# A nanobody on a TNase-like domain

The surface this nanobody covers on its target, a TNase-like domain-containing protein, is built mainly of helices and loops, with hydrophobic side chains among charged ones. Every structure and binding outcome here is computed by a structure prediction model, not measured.

Target sequence: MEPFCYRAKVVRVVDGDTIILDIDLGFDVVLRNQSVRLYKVDTPECRTRDLKEKAAGKLAKKVVDGFVEVGDSVVVKTKLDGKGKFGRLLGIIVTTDNHNINEYLVEHNYAVEYYGQSKTEVASKHEENYKRLADRGELEE

Starting nanobody: DVQLQASGGGSVQAGGSLRLSCVASQNISIDFFMGWYRQVPGSQRERVALISVHSTLYAGSVEGRFTISRDNAKNSIYLQMNNLKPEDSAVYYCRAFNDKHYWGQGTQVTVSS

Predicted structure:
């Protein structure tokens, strides 16, 4: 059994890298309405005046909406370093049929893998991902 | 508003095949993901297969046996179901979604041993 893995219920998908979960700690203890940010994942912004970024952000959210519905069970592996800052957790989310949402988003160009690199590097990768998504018909050029 | 019509259900023996079809009333463009879901009475609906423009996703219980495909010219998706098992018996629903979510009426699949 790996530490920091918990069963959780999906409350709401906020955007491509943020999901609200009710996290079951066992012993009849549930942390309700926990905002979980996807660990090492950066998705484009859904709420921006940049129309291309907004479309890519909505696409990433739509992909996550395809994995889970409200009330679904998932497994969350929480990352200790994210706890205690502003009340948000960092986590890796795995569906009951064993799909790692964090990995899927990065592998299919819906998100950028984030390790603390500069805003310029992240923005450049998002632009590269946009071109790939448009080339395969998922976004407009 | 998008209306979805599912068809192709029926009864088959275990090991058999069926092909489900789902036709949308409007052009299902790049903005829509589509998929198949199934439900047994008394249970929650489960995702069977999902298709975007580029990629597909399957439930582990059907991977290798079921294939989802999409024909944008006909505004349709299909689910080819091979090597059917009794546990595949359910009402199958198609779904299309973008910012809004649309569900079709179900089609019954019954697999006898």

Numbering runs sequentially along each chain, without an antibody scheme. At the start, the binder's Phe33 and Phe97 lie against the target helix carrying Lys62, Val63 and Gly66. The binder's Arg47 forms a salt bridge with target Asp97, and its CDR2 loop reaches target His99 and Arg136. Each design mutates the incumbent, the best binder so far.

## CDR1 and its neighbours

Problem: Is Asp31Phe, in CDR1, predicted to hurt or help binding?

Solution: It helps greatly and becomes the incumbent. Asp31 made a backbone hydrogen bond to target Lys62, while Phe31 has no steady contact. The benefit seems indirect: the binder's Phe32 now packs against target Val63, Tyr110 and Glu138, although its Phe33 and Leu50 give up some packing.

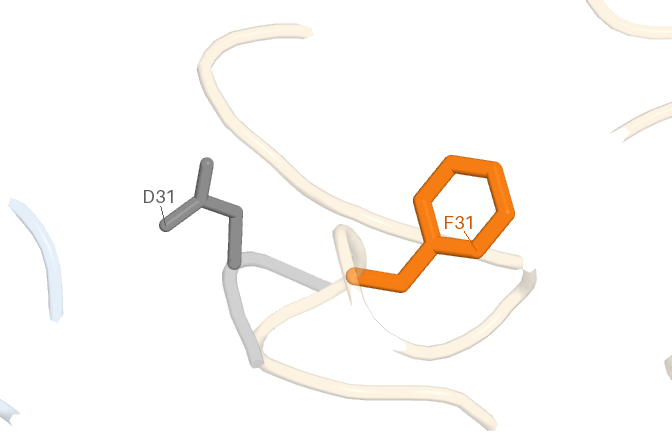
Asp31Phe, with the old binder laid onto the new pose and no target residue near enough to draw; close-ups show old side chains gray, new ones orange and the target blue. These views use one predicted model apiece and draw its polar contacts as dashes; only those that persist from model to model count as bonds in the text.

Problem: Is Ser52Thr, in CDR2, a predicted improvement on the incumbent?

Solution: No, a large step backward. Ser52 only grazed target Tyr104, and Thr52 hydrogen-bonds to it, but the binder's Ser55 and Leu57 lose their hold on that tyrosine. Other hydrogen bonds appear, so the contacts do not account for so large a drop.

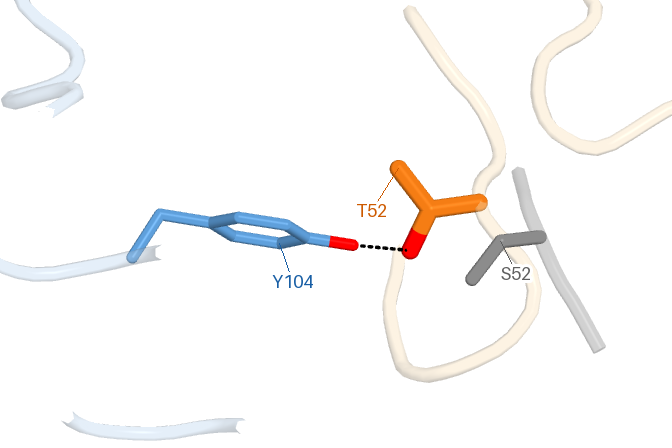
Ser52Thr beside target Tyr104.

Problem: Is Phe97Ser, in CDR3, tolerated without loss of predicted affinity?

Solution: No, predicted affinity is lost. The ring lay across target Lys62, Asp65 and Gly66, whereas serine just brushes Gly66. Glycine leaves a flat patch on a helix, which an aromatic ring probably covers well.

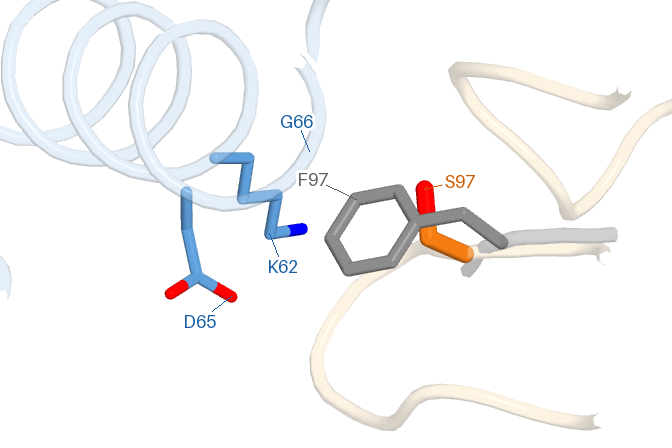
Phe97Ser with target Lys62, Asp65 and Gly66.

Problem: Does Phe33Thr, in CDR1, hurt or help modelled binding?

Solution: Neither, and the incumbent stays. Phe33 packed against target Val63, Gly66, Phe67 and Tyr104, while threonine hardly reaches Lys62. The pose shifts: the binder's Phe32 loses packing and its Phe31 meets target Lys62, Glu138 and Leu139, perhaps compensating.

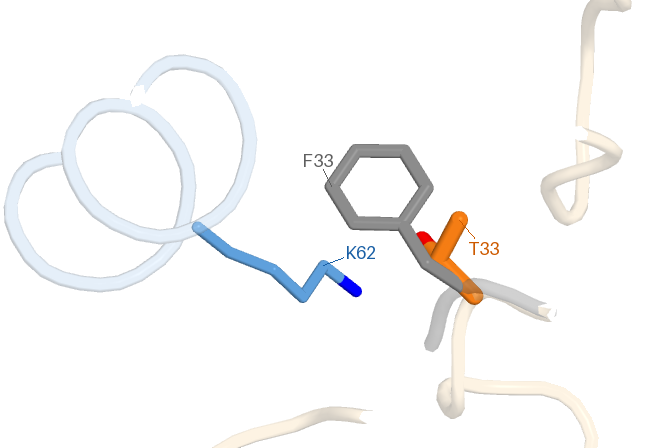
Phe33Thr near target Lys62, with the old binder laid onto the new pose.

Problem: Is Phe33Met expected to improve on the incumbent?

Solution: No, a step backward. Methionine keeps target Val63, Gly66 and Phe67 but misses Tyr104, and the binder's Phe32 leaves target Tyr110 and Glu138. A flexible side chain may support this loop less well.

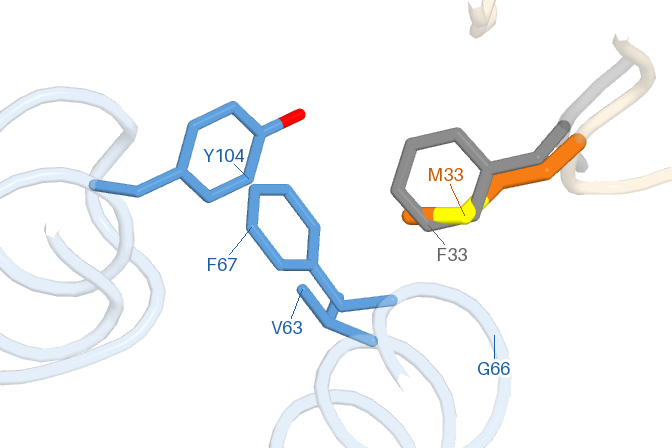
Phe33Met with target Val63, Gly66, Phe67 and Tyr104.

## The edges of the interface

Problem: Are His54Phe and Thr56Ala in CDR2, with Asn98Glu in CDR3, tolerated without loss of predicted affinity?

Solution: No, the predicted loss is large. His54 hydrogen-bonded to target Arg136 and Glu138, where phenylalanine can only pack. Position 56 has no steady contact either way, and Glu98 turns a hydrogen bond with target Lys62 into a salt bridge. Losing histidine's polar bonds is a plausible cause, but no mutation is isolated.

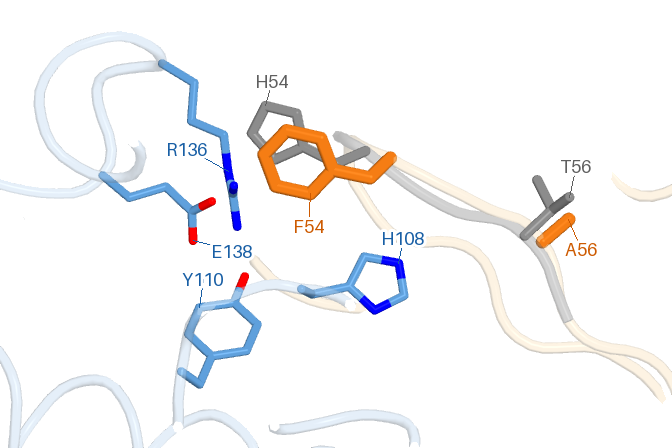
His54Phe and Thr56Ala with target His108, Tyr110, Arg136 and Glu138.

Problem: Are Phe32Trp, Leu57Pro and Asp99Gln, one in each CDR, together predicted to hurt or help?

Solution: They hurt badly, and the model cannot place the binder reliably. Previously, Phe32 packed against target Leu59, Val63, Tyr110 and Glu138, Leu57 against target Phe67, His99 and Tyr104, and Asp99 skimmed target Lys62. Proline might distort CDR2, but the three effects cannot be separated.

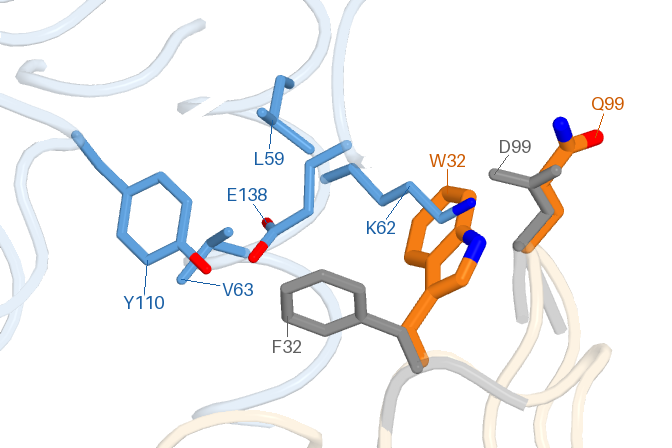
Phe32Trp and Asp99Gln, laid onto the earlier pose, with target Leu59, Lys62, Val63, Tyr110 and Glu138.

## CDR2 and the target's Asp97 loop

Problem: Is Leu57Gly a predicted improvement on the incumbent?

Solution: Yes, an improvement, and it is carried forward. Glycine surrenders leucine's packing and only skims target Asp97 and His99. The binder's Phe32 loses packing too, but its Leu50 reaches target Asp97, while its Ser52 and Gln44 hydrogen-bond to target Tyr104 and Lys9, respectively. Removing bulk may let this face settle better.

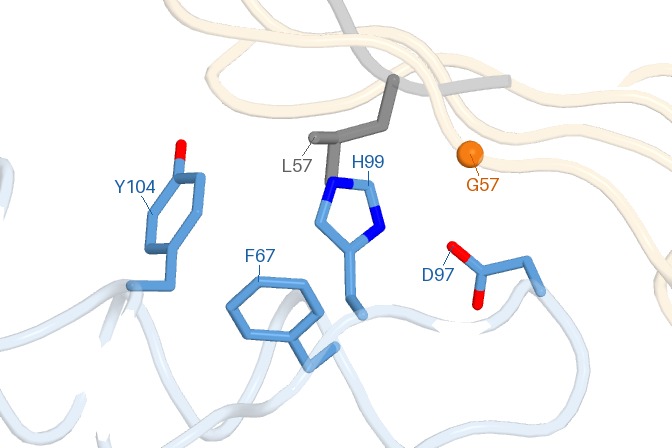
Leu57Gly with target Phe67, Asp97, His99 and Tyr104.

Problem: Is Leu50Val tolerated without loss of modelled affinity?

Solution: No, modelled affinity falls. Leucine touched target Phe67 and Asp97; the shorter valine keeps Asp97 but trades Phe67 for His99. The binder's Arg95 and His101 also lose their bonds to target Glu69. Leucine's reach to the Phe67 ring probably matters.

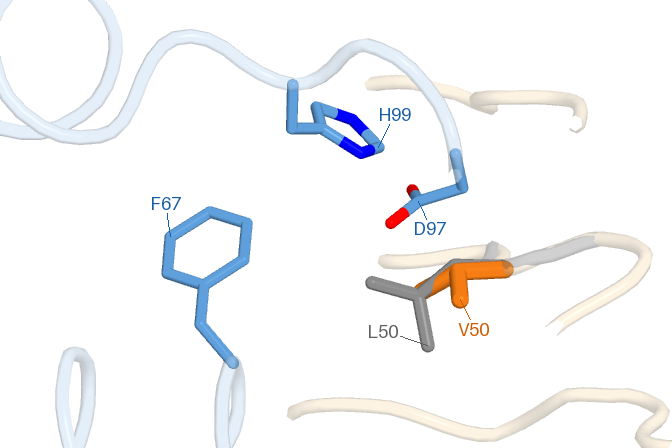
Leu50Val with target Phe67, Asp97 and His99.

Problem: Is Tyr58His expected to hurt or help binding?

Solution: It hurts. Both residues hydrogen-bond through their backbone to target Asp97 and Asn98, so direct contacts do not explain it. The binder's Arg47 stops packing on target Asp97 and its Arg95 loses a salt bridge to target Glu69, suggesting an indirect effect.

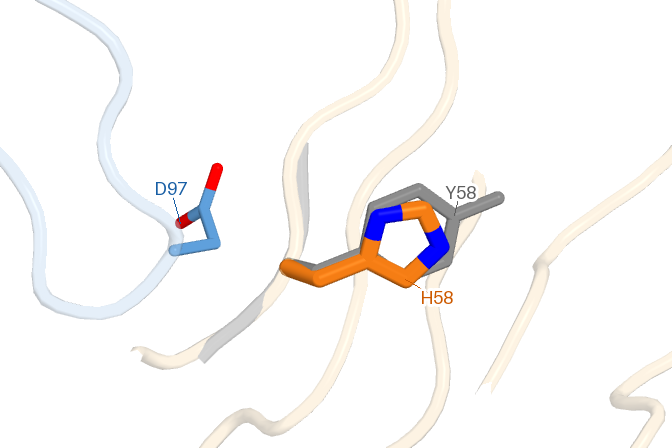
Tyr58His beside target Asp97.

## The Gly66 helix and nearby Tyr104

Problem: Is Phe33Ala predicted to improve on the incumbent?

Solution: No, a large step backward. Of the ring's partners, target Val63, Gly66, Phe67 and Tyr104, alanine retains only a faint touch on Gly66. The binder's His101 also loses its hydrogen bond to target Glu69. A lone methyl group probably leaves too much space unfilled.

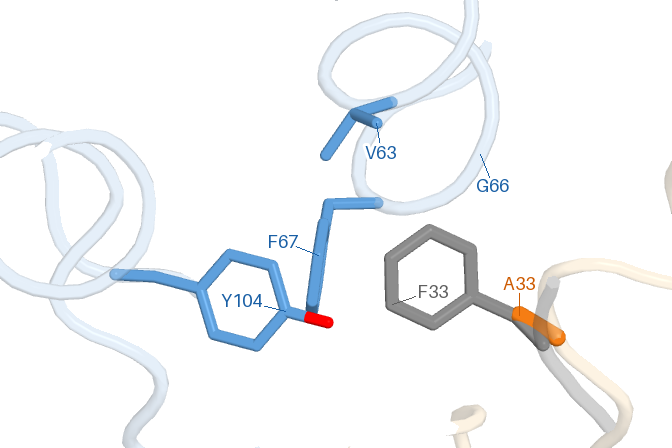
Phe33Ala with target Val63, Gly66, Phe67 and Tyr104.

Problem: Is Phe33Val tolerated without loss of predicted affinity?

Solution: Yes, predicted affinity is about unchanged, and the incumbent stays. Valine packs against target Gly66 and Phe67 only, and the same His101 bond disappears. Since threonine also held level and the larger methionine did not, branching near the backbone may matter as well as size.

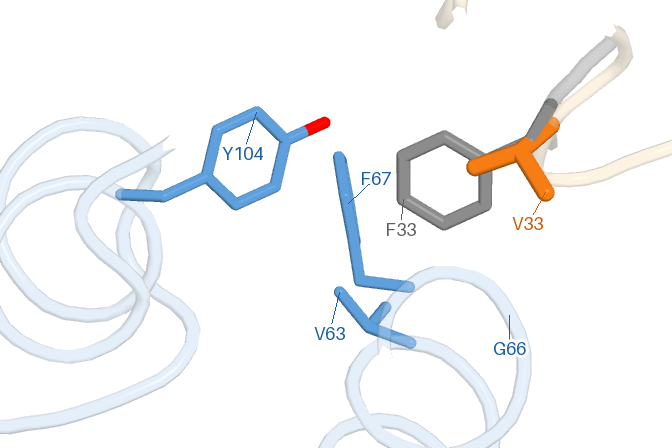
Phe33Val with target Val63, Gly66, Phe67 and Tyr104.

Problem: Does Phe97Leu hurt or help computed binding?

Solution: It hurts badly. Phenylalanine covered target Lys62, Asp65 and Gly66, but with leucine no dependable pose emerges. Taken with the serine result, this suggests the site needs a flat ring, with hydrophobicity alone insufficient.

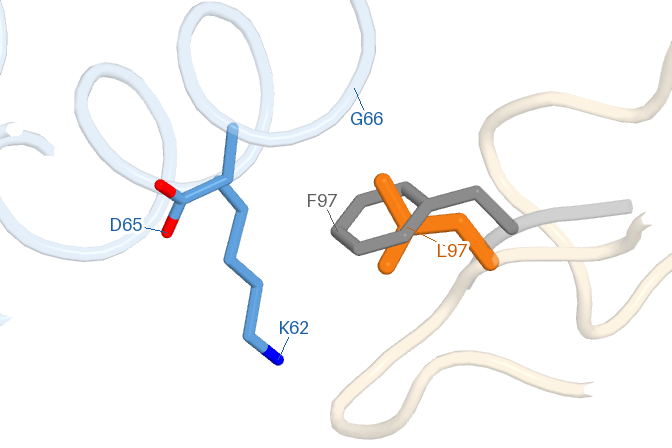
Phe97Leu with target Lys62, Asp65 and Gly66.

Problem: Is Ser55Gln, in CDR2, a predicted improvement on the incumbent?

Solution: No, a large step backward. Glutamine keeps serine's hydrogen bond to target His99 and adds packing on His99 and Tyr104, while the binder's Leu50 leaves target Asp97. Crowding is possible, but the contacts offer no clear explanation.

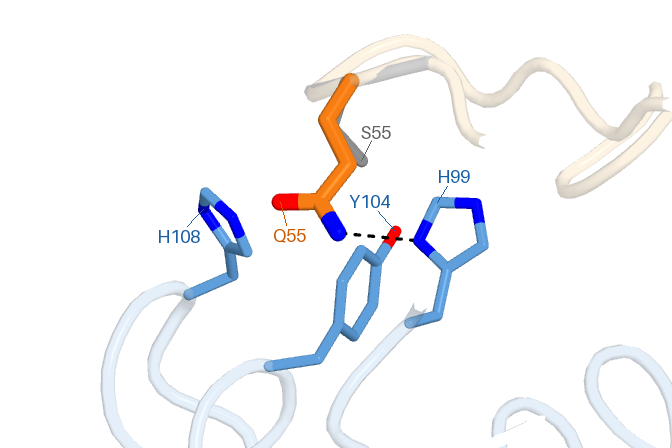
Ser55Gln with target His99, Tyr104 and His108.

Problem: Are Phe32Trp, Ser52Thr and Asn98Pro together tolerated without loss of predicted affinity?

Solution: Yes, predicted affinity even improves, making this the incumbent. Trp32 has no steady contact, where Phe32 touched target Leu59 and Lys62. Thr52 keeps serine's hydrogen bond to target Tyr104 and adds packing. Pro98 hydrogen-bonds through its backbone to target Lys62, which Asn98 merely grazed, and may stiffen CDR3. No single mutation earns the credit. Ser52Thr alone fared badly while Leu57 was present, so its effect may depend on its surroundings.

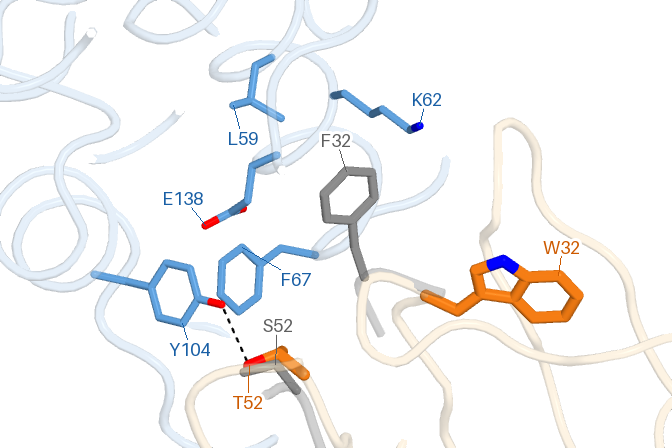
Ser52Thr and Phe32Trp with target Leu59, Lys62, Phe67, Tyr104 and Glu138.

Problem: Is Leu50Phe predicted to hurt or help binding?

Solution: It hurts badly. The ring keeps target Phe67 but swaps Asp97 for His99. The binder's Phe33, Gln44 and Ser55 lose contacts with target Val63, Lys9 and His99, respectively. With valine also worse, this space seems sized for leucine.

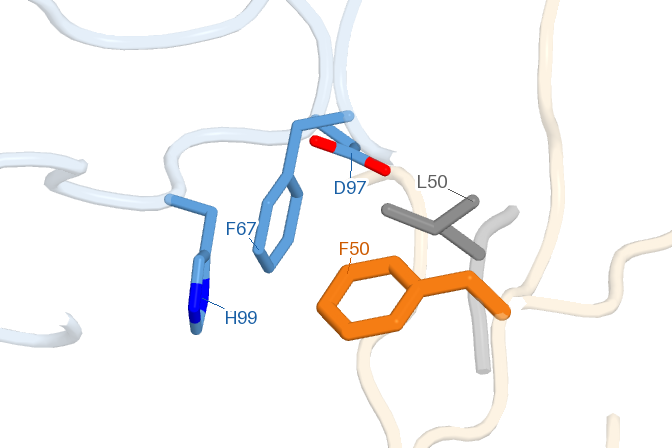
Leu50Phe with target Phe67, Asp97 and His99.

Problem: Is Thr52Val, with Arg95Glu and His101Val in CDR3, expected to improve on the incumbent?

Solution: No, a large step backward, with no trustworthy pose. Thr52 hydrogen-bonded to target Tyr104, Arg95 to the backbone of target Gly66, and His101 to that of target Asp65 and Val68. None of the new side chains can donate such bonds, and Glu95 may repel target Glu69, though the individual effects are unknown.

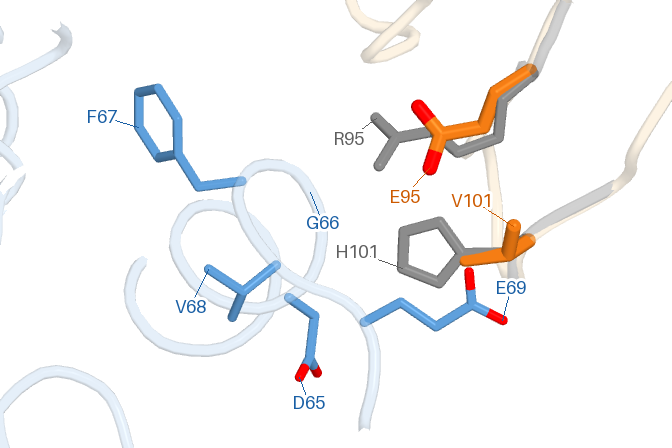
His101Val and Arg95Glu, laid onto the earlier pose, with target Asp65, Gly66, Phe67, Val68 and Glu69.

## What this target wants

The best design carries Asp31Phe, Phe32Trp, Ser52Thr, Leu57Gly and Asn98Pro. It is predicted to bind far better than the start, with a confidently modelled interface.

Final nanobody: DVQLQASGGGSVQAGGSLRLSCVASQNISIFWFMGWYRQVPGSQRERVALITVHSTGYAGSVEGRFTISRDNAKNSIYLQMNNLKPEDSAVYYCRAFPDKHYWGQGTQVTVSS

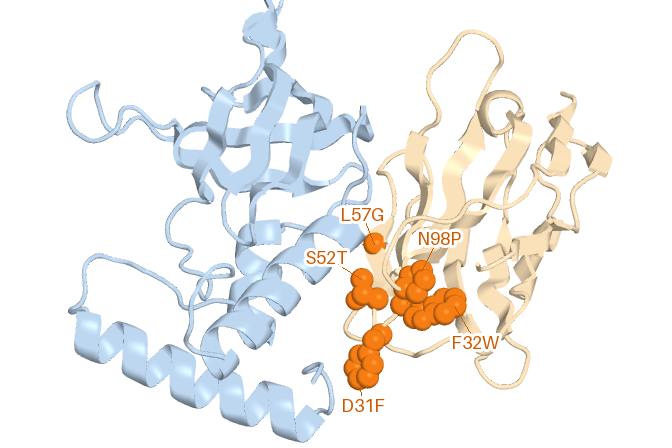
The final complex, target pale blue and binder pale orange, with side chains that differ from the start as orange spheres.

On the target helix from Lys62 to Phe67, the predictions favor an aromatic ring at binder position 97 and phenylalanine at 33, where valine or threonine can substitute. At the interface's edge, they prefer phenylalanine to aspartate at 31. Facing target Phe67 and the Asp97 loop, they favor leucine at 50, a small serine at 55, glycine at 57 and tyrosine at 58.

Hydrogen-bonding side chains surround this core: the binder's Thr52 and His54 by target Tyr104 and Tyr110, and its Arg95 and His101 on the target backbone around Gly66. These were replaced with unlike side chains only in combinations, and Arg47's salt bridge to target Asp97 is untested.

The predictions discourage losing the ring at binder position 97, alanine or methionine at 33, resizing 50, lengthening 55, and removing several polar contacts at once.